# Antibody Fv designs against a glutathione binding-like protein

Target, a glutathione binding-like protein from Hyphomicrobiales: MQPEGSTGRYRQQSWLNFIASELHKMYSPWLFHPEYGTQAQDVARQKIAERLGVVESHLAKSGPYLAGERFSAADAYLFTIVGWSAFTKVDLTAFPQLRAFMDRVGARPNVRAAMQAEGMKIAA

Starting Fv (heavy chain H:, light chain L:, each numbered sequentially; unprefixed residues are the target's): VH: QVQLVQSGAEVKKPGSSVKVSCRASGGSFDLGTFSWVRQAPGQGLEWMGGIIPLADATHYAQKFQGRVTITADASTSTAYMELSSLRSEDTAVYYCAREAPRYDSESDEFEYFIEYWGQGTLVTVSS VL: AIRMTQSPSSVSASVGDRVTITCRASQSIGTSLAWYQQKPGKAPKLLIYSASRLHSGVPSRFSGSGSGTDFTLTISSLQPEDFATYYCQQYDGLPPTFGPGTKVDIK

A model of the two together, with the target as the first chain:
Amino acid sequence: MQPEGSTGRYRQQSWLNFIASELHKMYSPWLFHPEYGTQAQDVARQKIAERLGVVESHLAKSGPYLAGERFSAADAYLFTIVGWSAFTKVDLTAFPQLRAFMDRVGARPNVRAAMQAEGMKIAA
Amino acid sequence: QVQLVQSGAEVKKPGSSVKVSCRASGGSFDLGTFSWVRQAPGQGLEWMGGIIPLADATHYAQKFQGRVTITADASTSTAYMELSSLRSEDTAVYYCAREAPRYDSESDEFEYFIEYWGQGTLVTVSS
Amino acid sequence: AIRMTQSPSSVSASVGDRVTITCRASQSIGTSLAWYQQKPGKAPKLLIYSASRLHSGVPSRFSGSGSGTDFTLTISSLQPEDFATYYCQQYDGLPPTFGPGTKVDIK
């Protein structure tokens, strides 16, 4: 769903790009592939932690969602990627605003339906 | 609501392969986590494997390792399970399932449990 | 793999009875346990997740409890639509595994 103002659409697109390049591409090719060994995975976790720190700082200053007051596709994407921490041993204890965000988004009625309405496409 | 619609029943000979499809609607396929569970006649439920399409990640139960291939096609919102080298004991209803992610900030746990099931596909293996 | 057992394997009960089904894991799974109801010819249906949380639309006569290795599903007052087979499932480890099921039959 397109936000009311053009600023909101820019923010959503900027966050979608950030999540894709800085989080998704660090989780997926490394943490789900144990053949790369523990050193590579430890580096990936460290880099993820740095980028989650960027998200944490943003949520502390702005909110309740990534692009502002409205839930958007960027929030659904972030929730999904960070949820992979359950499979990949990424520690979230240093990120209380992110954890509050996860709880907030996870508690929303019809969060999966909202994700359908956005028609989200992720580059392979 | 999320709906999972599977391909129709199949009858197969021992030694052949079957590929069951599962078309998802009512939710973002790209963000989905999917698994396959089977149930032999009169028996319980047995998890076969799962896929996180966005992560390009699959995991198979050891029992099926080497015989099962799970794939996904985001352009058609469809997951697939292919089981090869079929035997009579592979006669079962095969379910696709979509897992629901949930974060509980009080316990600090992420949970993935099956929330939605397809209608099931009967595969009969007989000579 | 984490082995799941259920007790009893079957129970005969009357409408209005309190029915208790237990599930045991071969190692601690915290609260990562779900309960499913399955009627003949139908796909399973989620009842309980996180050991004790009711899924949306599930009647309040269903409740779950437990943590670690021992878990319980309770139906406080059995209704005609509750005659089914009930499965527990752990999702703490891969592969997720199911209990063998408990069939609840009319007495």

Every structure and binding outcome here is a computational prediction, not a measurement.

## CDR-H1 and the CDR-H3 flank

The first trial paired H:D30L with H:E111H. H:D30 grazed K121 and I122, while H:E111 had no steady contact. The variant was predicted to engage the target more tightly than the starting design and became the parent. H:L30 only brushed M120 and A124, and H:H111 made no lasting contact. Elsewhere, H:R102 gained a hydrogen bond to the G106 backbone, although H:F110 left V82 and M102 and H:D104 approached the like-charged D103. The benefit may have been indirect, and neither substitution could be credited alone.

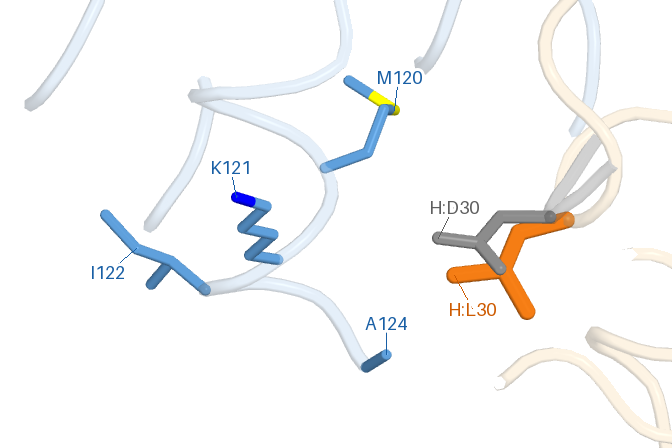
H:D30L near target M120, K121, I122 and A124, with the old side chain gray, the new one orange and target residues blue. These views use one predicted model apiece and draw its polar contacts as dashes; the discussion ignores those that don't recur across predictions.

Next came H:G27D with H:Y112N. H:G27 skimmed A113; H:Y112 hydrogen-bonded to the G83 backbone and lay against A86 and F87. With these substitutions, predicted binding was far poorer. The pose shifted, H:D27 met R112 and A113, and H:N112 retained only F87. Asparagine was probably too short to replace tyrosine, though H:G27D may have contributed.

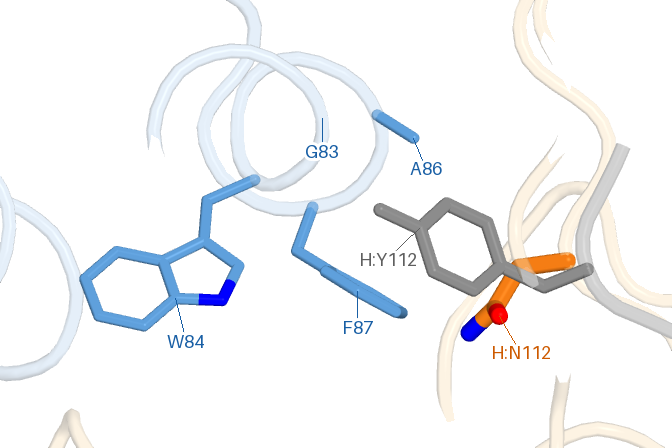
H:Y112N beside target G83, W84, A86 and F87.

## CDR-H2 at F32 and W84

H:A55N changed an alanine that rested against F32 and W84 and hydrogen-bonded through its backbone to S28. Of parent and variant, the better predicted binder was the parent, by far. No reliable pose emerged, suggesting that this aromatic niche had little room for a larger, polar side chain.

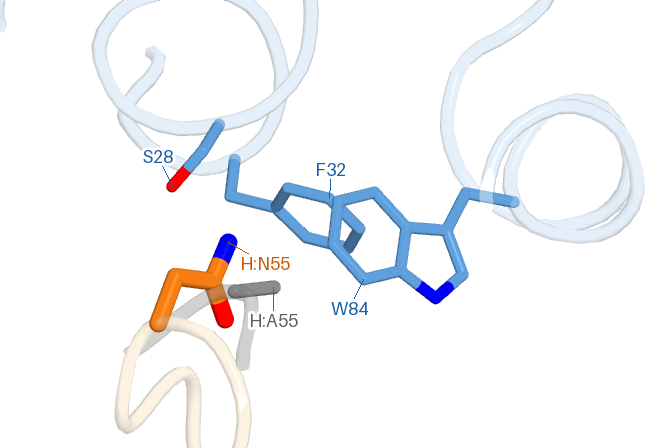
H:A55N laid onto the parent's pose, with target S28, F32 and W84.

## CDR-H1 and the CDR-H3 loop

H:L31G was combined with H:R102W. H:L31 sat among A76, Y77, T80, M115 and M120, while H:R102 contacted G106, bonding to its backbone, near the like-charged R112. In the prediction, the mutant looked like a large step backward and could not be placed with confidence. Stripping away the buried leucine, adding a bulky indole, or both could have been responsible.

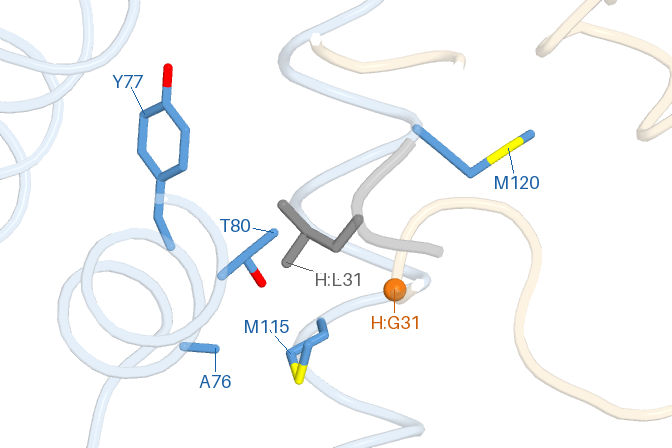
H:L31G with target A76, Y77, T80, M115 and M120.

H:P101L replaced a proline lying against F79. Given this substitution, the binder was expected to bind better, and the variant became the parent. H:L101 also met F79, so no new partner explained the gain. Leucine may have fitted the ring more closely or freed the loop from proline's backbone constraint.

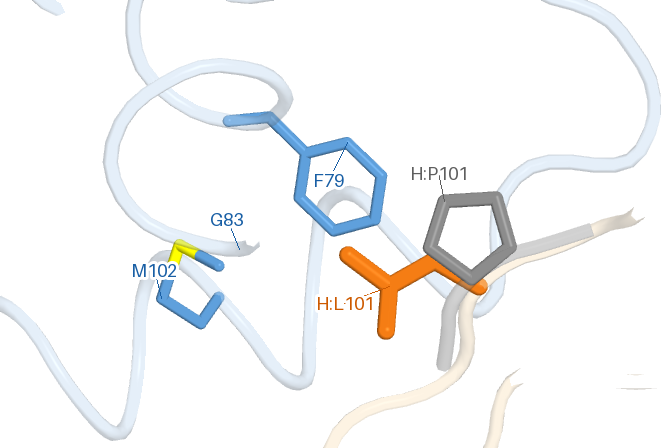
H:P101L near target F79, G83 and M102.

H:Y103H and H:S105N were tried together. H:Y103 lay across L92, R99, M102 and D103 and hydrogen-bonded to R99. H:S105 bonded to R99 and D103 through its backbone, with a further bond to D103. With both installed, the design was modelled as a far inferior binder. H:H103 bonded to the R99 backbone and kept M102 but lost L92 and D103, while H:N105 touched D103 without hydrogen bonding. The smaller ring and the broken polar network were both plausible causes.

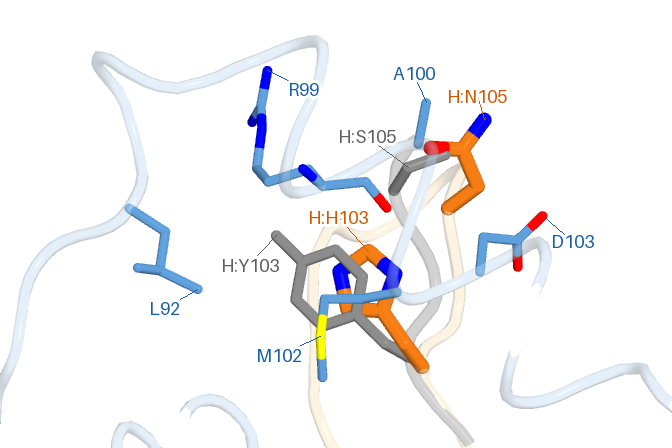
H:Y103H and H:S105N with target L92, R99, M102 and D103.

## The CDR-H3 base and CDR-L3

The next trial joined H:E115R with L:P95I. Neither old residue contacted the target steadily in this parent, although H:E115 had formed a salt bridge with R112 in the starting design. The binder bearing both was predicted to engage the target more tightly and became the parent. Neither new residue made steady contact, leaving the gain unexplained; altered loop support was one possibility.

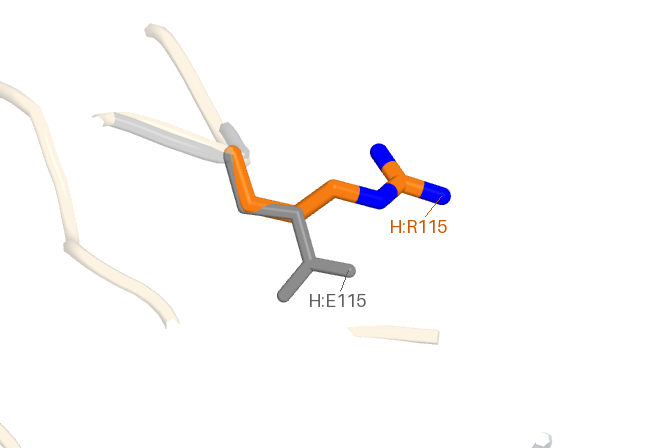
H:E115R, with no target residue close enough to be drawn.

## CDR-H1, CDR-H2 and their neighbors

H:G27L accompanied H:L54V. H:G27 grazed Q116, and H:L54 nestled among H24, Y77, W84 and I122, its backbone hydrogen-bonded to H24. With this pair, computed binding was much poorer. H:L27 reached R112, but H:V54 lost Y77, I122 and the hydrogen bond. Valine probably underfilled the pocket, though its effect was not isolated.

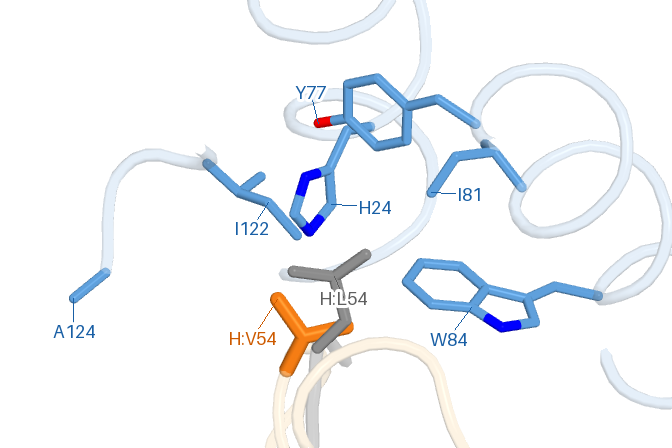
H:L54V among target H24, Y77, W84 and I122.

H:L31R came with H:R102S. H:L31 contacted A76, T80, M115 and M120, and H:R102 held the G106 backbone. Between parent and variant, the prediction strongly favored the parent. H:R31 kept only T80, H:S102 had no steady partner, and H:Y103 lost L92 and its bond to R99. A charged group likely suited the methionine-lined patch poorly, and serine seemed too short to reach G106.

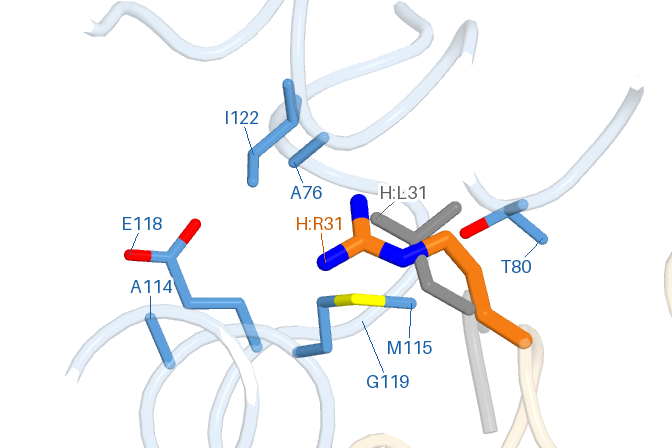
H:L31R near target A76, T80, M115 and I122.

## The face around F79, F87 and R99

H:Y103W was paired with L:L94K. H:Y103 spanned L92, R99, M102 and D103, hydrogen-bonding to R99, while L:L94 leaned on F87. The modelled mutant looked like a major step backward. H:W103 lost L92 and the hydrogen bond, and L:K94 had no stable contact. Tryptophan apparently could not reproduce tyrosine's fit, and lysine gave up a nonpolar contact; either could have mattered.

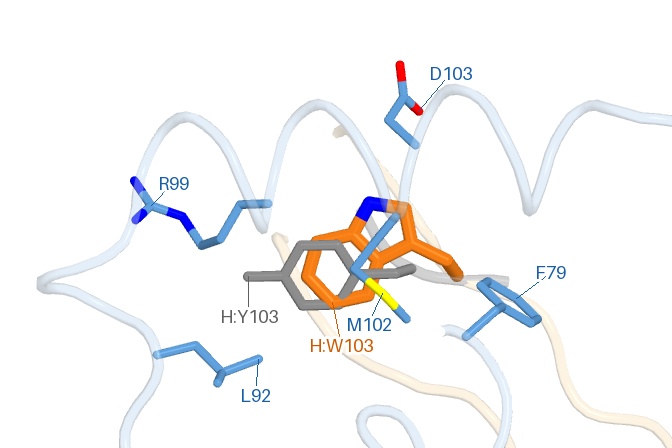
H:Y103W with target F79, L92, R99, M102 and D103.

H:P103 was then introduced alone, as H:Y103P, replacing the same tyrosine between L92, R99, M102 and D103. Given this substitution, the binder was expected to bind far worse, and no dependable pose was found. Proline removed both ring and hydroxyl and probably distorted the loop as well.

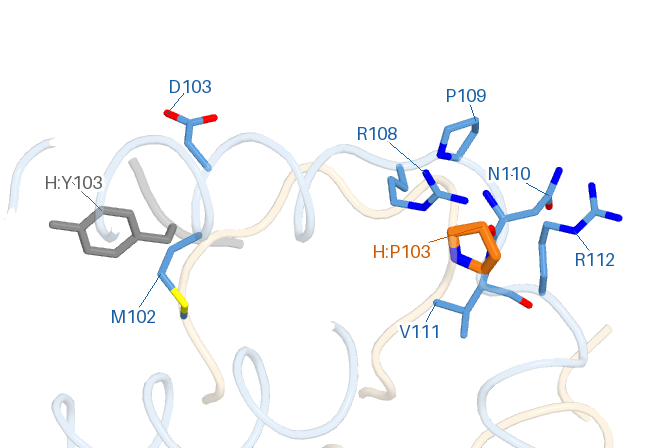
H:Y103P laid onto the parent's pose, with target M102, D103, R108 and R112.

H:G26I was combined with H:L101I. H:G26 had no steady partner, and H:L101 rested on F79. With these installed, the design was predicted to be an inferior binder. H:I26 reached Q116 and H:I101 added G83 to F79, so lost contacts did not explain the result. Branching close to the backbone may have strained either loop.

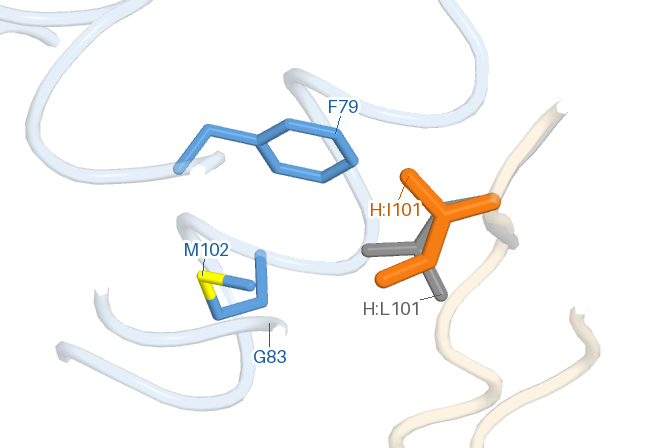
H:L101I near target F79, G83 and M102.

## The CDR-H1 and CDR-H2 pockets

H:L31A and H:A55H changed the leucine against A76, T80, M115 and M120 and the alanine against S28, F32 and W84. The binder bearing them was predicted to engage the target far less tightly than the parent and had no trustworthy pose. As in earlier trials, shrinking H:L31 may have left a cavity, while enlarging H:A55 may have caused crowding.

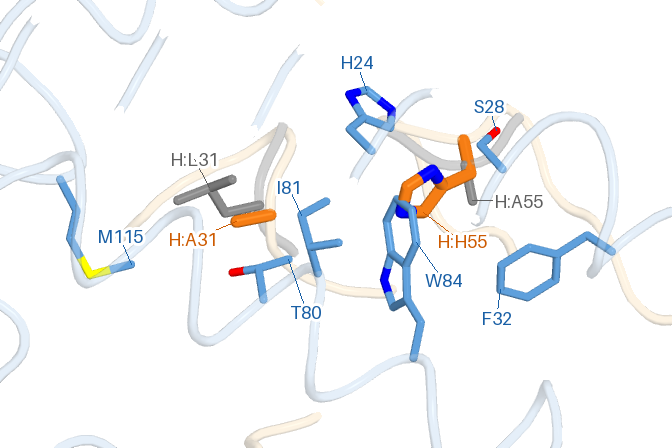
H:A55H and H:L31A laid onto the parent's pose, with target S28, F32, T80, W84 and M115.

## The edges at G106, R99 and G83

H:G26S went with H:R102Q. H:G26 lacked steady contact, while H:R102 touched G106 and bonded to its backbone. With this pair, binding was expected to be far poorer. H:S26 brushed Q116, H:Q102 made no lasting contact, and H:L31, H:L54 and H:Y103 lost A76, Y77 and L92, respectively. Arginine's long reach may have steadied the wider interface, though H:R102 was never changed alone.

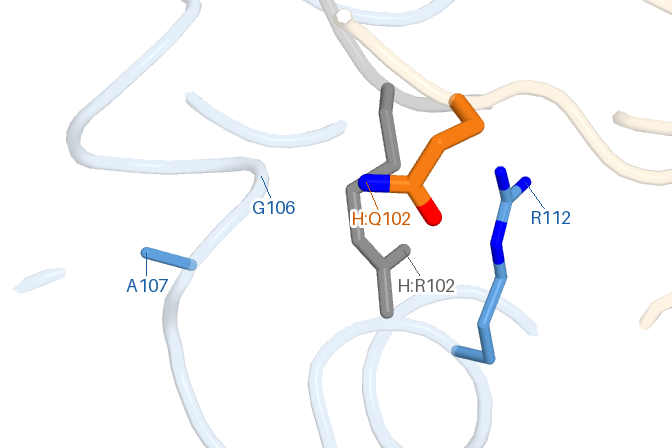
H:R102Q near target G106, A107 and R112.

H:L30K was tried with H:D108A. H:L30 now lay against I122, and H:D108 formed a salt bridge with R99. Of parent and variant, neither was clearly the better predicted binder, and the parent stayed. H:K30 grazed I122 and A124, and H:A108 only skimmed R99. The leucine contact and the salt bridge seemed dispensable, unless opposing effects cancelled.

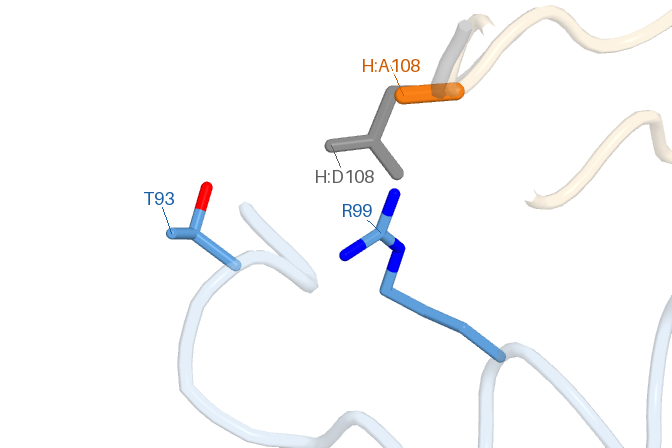
H:D108A near target T93 and R99.

H:Y112F removed the hydroxyl from a tyrosine that bonded to the G83 backbone and lay against G83, A86 and F87. The mutant looked like a step backward in the prediction. H:F112 preserved the packing but lost the hydrogen bond, which pointed to a real contribution from the hydroxyl.

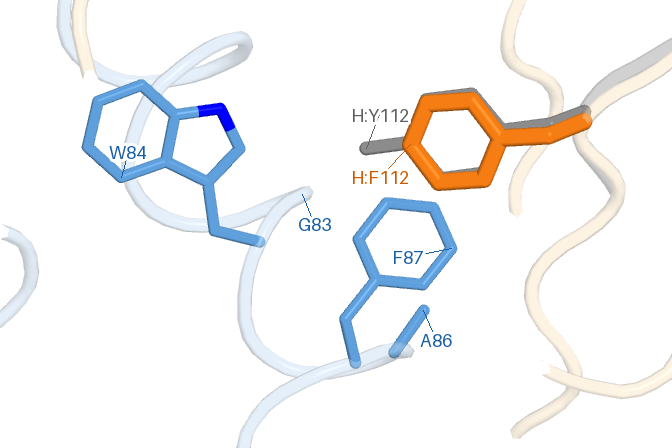
H:Y112F beside target G83, W84, A86 and F87.

## The pocket at H24

H:S28T was paired with H:L54P. H:S28 brushed M115 and Q116, while H:L54 filled the space among H24, Y77, W84 and I122 and bonded to H24 through its backbone. Given both, the binder was expected to bind far worse, and its pose was unresolved. Proline, shorter than leucine and lacking a backbone NH, was the likelier cause, though H:S28T could not be excluded.

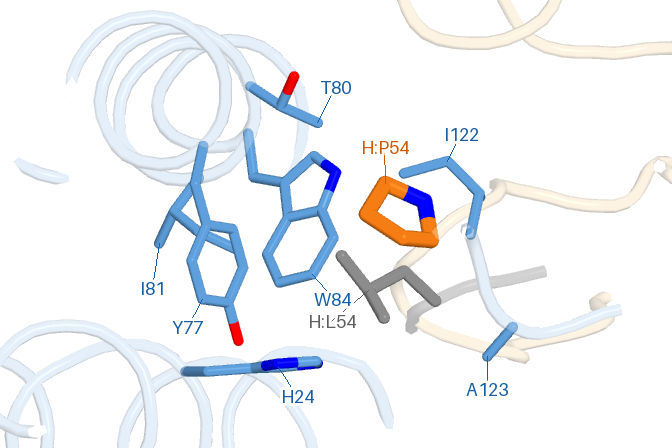
H:L54P among target H24, Y77, W84 and I122.

## The resulting interface

The best design carried H:D30L, H:P101L, H:E111H, H:E115R and L:P95I. It had a confidently modelled interface and was predicted to bind far better than the start.

Final sequence: VH: QVQLVQSGAEVKKPGSSVKVSCRASGGSFLLGTFSWVRQAPGQGLEWMGGIIPLADATHYAQKFQGRVTITADASTSTAYMELSSLRSEDTAVYYCAREALRYDSESDEFHYFIRYWGQGTLVTVSS VL: AIRMTQSPSSVSASVGDRVTITCRASQSIGTSLAWYQQKPGKAPKLLIYSASRLHSGVPSRFSGSGSGTDFTLTISSLQPEDFATYYCQQYDGLIPTFGPGTKVDIK

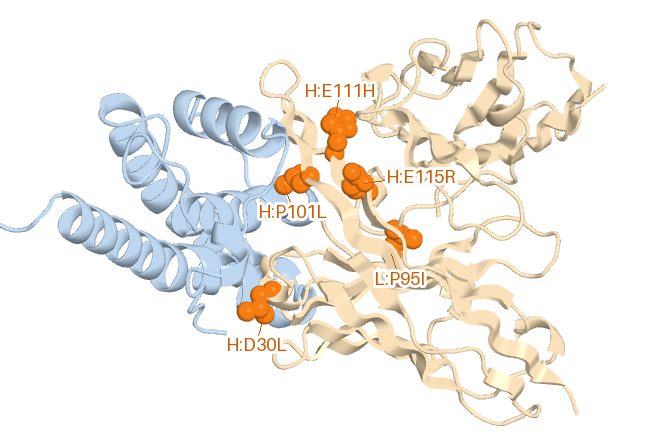
The whole final complex, with the target pale blue, the binder pale orange and side chains that differ from the start as orange spheres.

The predictions favored a nonpolar core of well-fitted side chains: H:L31 against A76, T80, M115 and M120; H:L54 among H24, Y77, W84 and I122; a small H:A55 against F32 and W84; and H:L101 on F79. H:I52, H:A57 and H:F110 added packing but were never varied.

Around that core, they favored side chains that both packed and hydrogen-bonded: H:Y112 at G83, H:Y103 at R99, H:R102 at G106 and H:S105 at D103. Single substitutions supported H:A55, H:L101, H:Y103 and H:Y112; the other preferences rested on paired changes. H:L30 and H:D108 appeared more tolerant.

The predictions argued against enlarging H:A55, shortening or charging H:L31, shortening H:L54 or H:R102, and replacing either tyrosine, even with another aromatic. Variants that replaced H:G26 or H:G27 also fared worse, always alongside another substitution, despite sometimes reaching new target residues.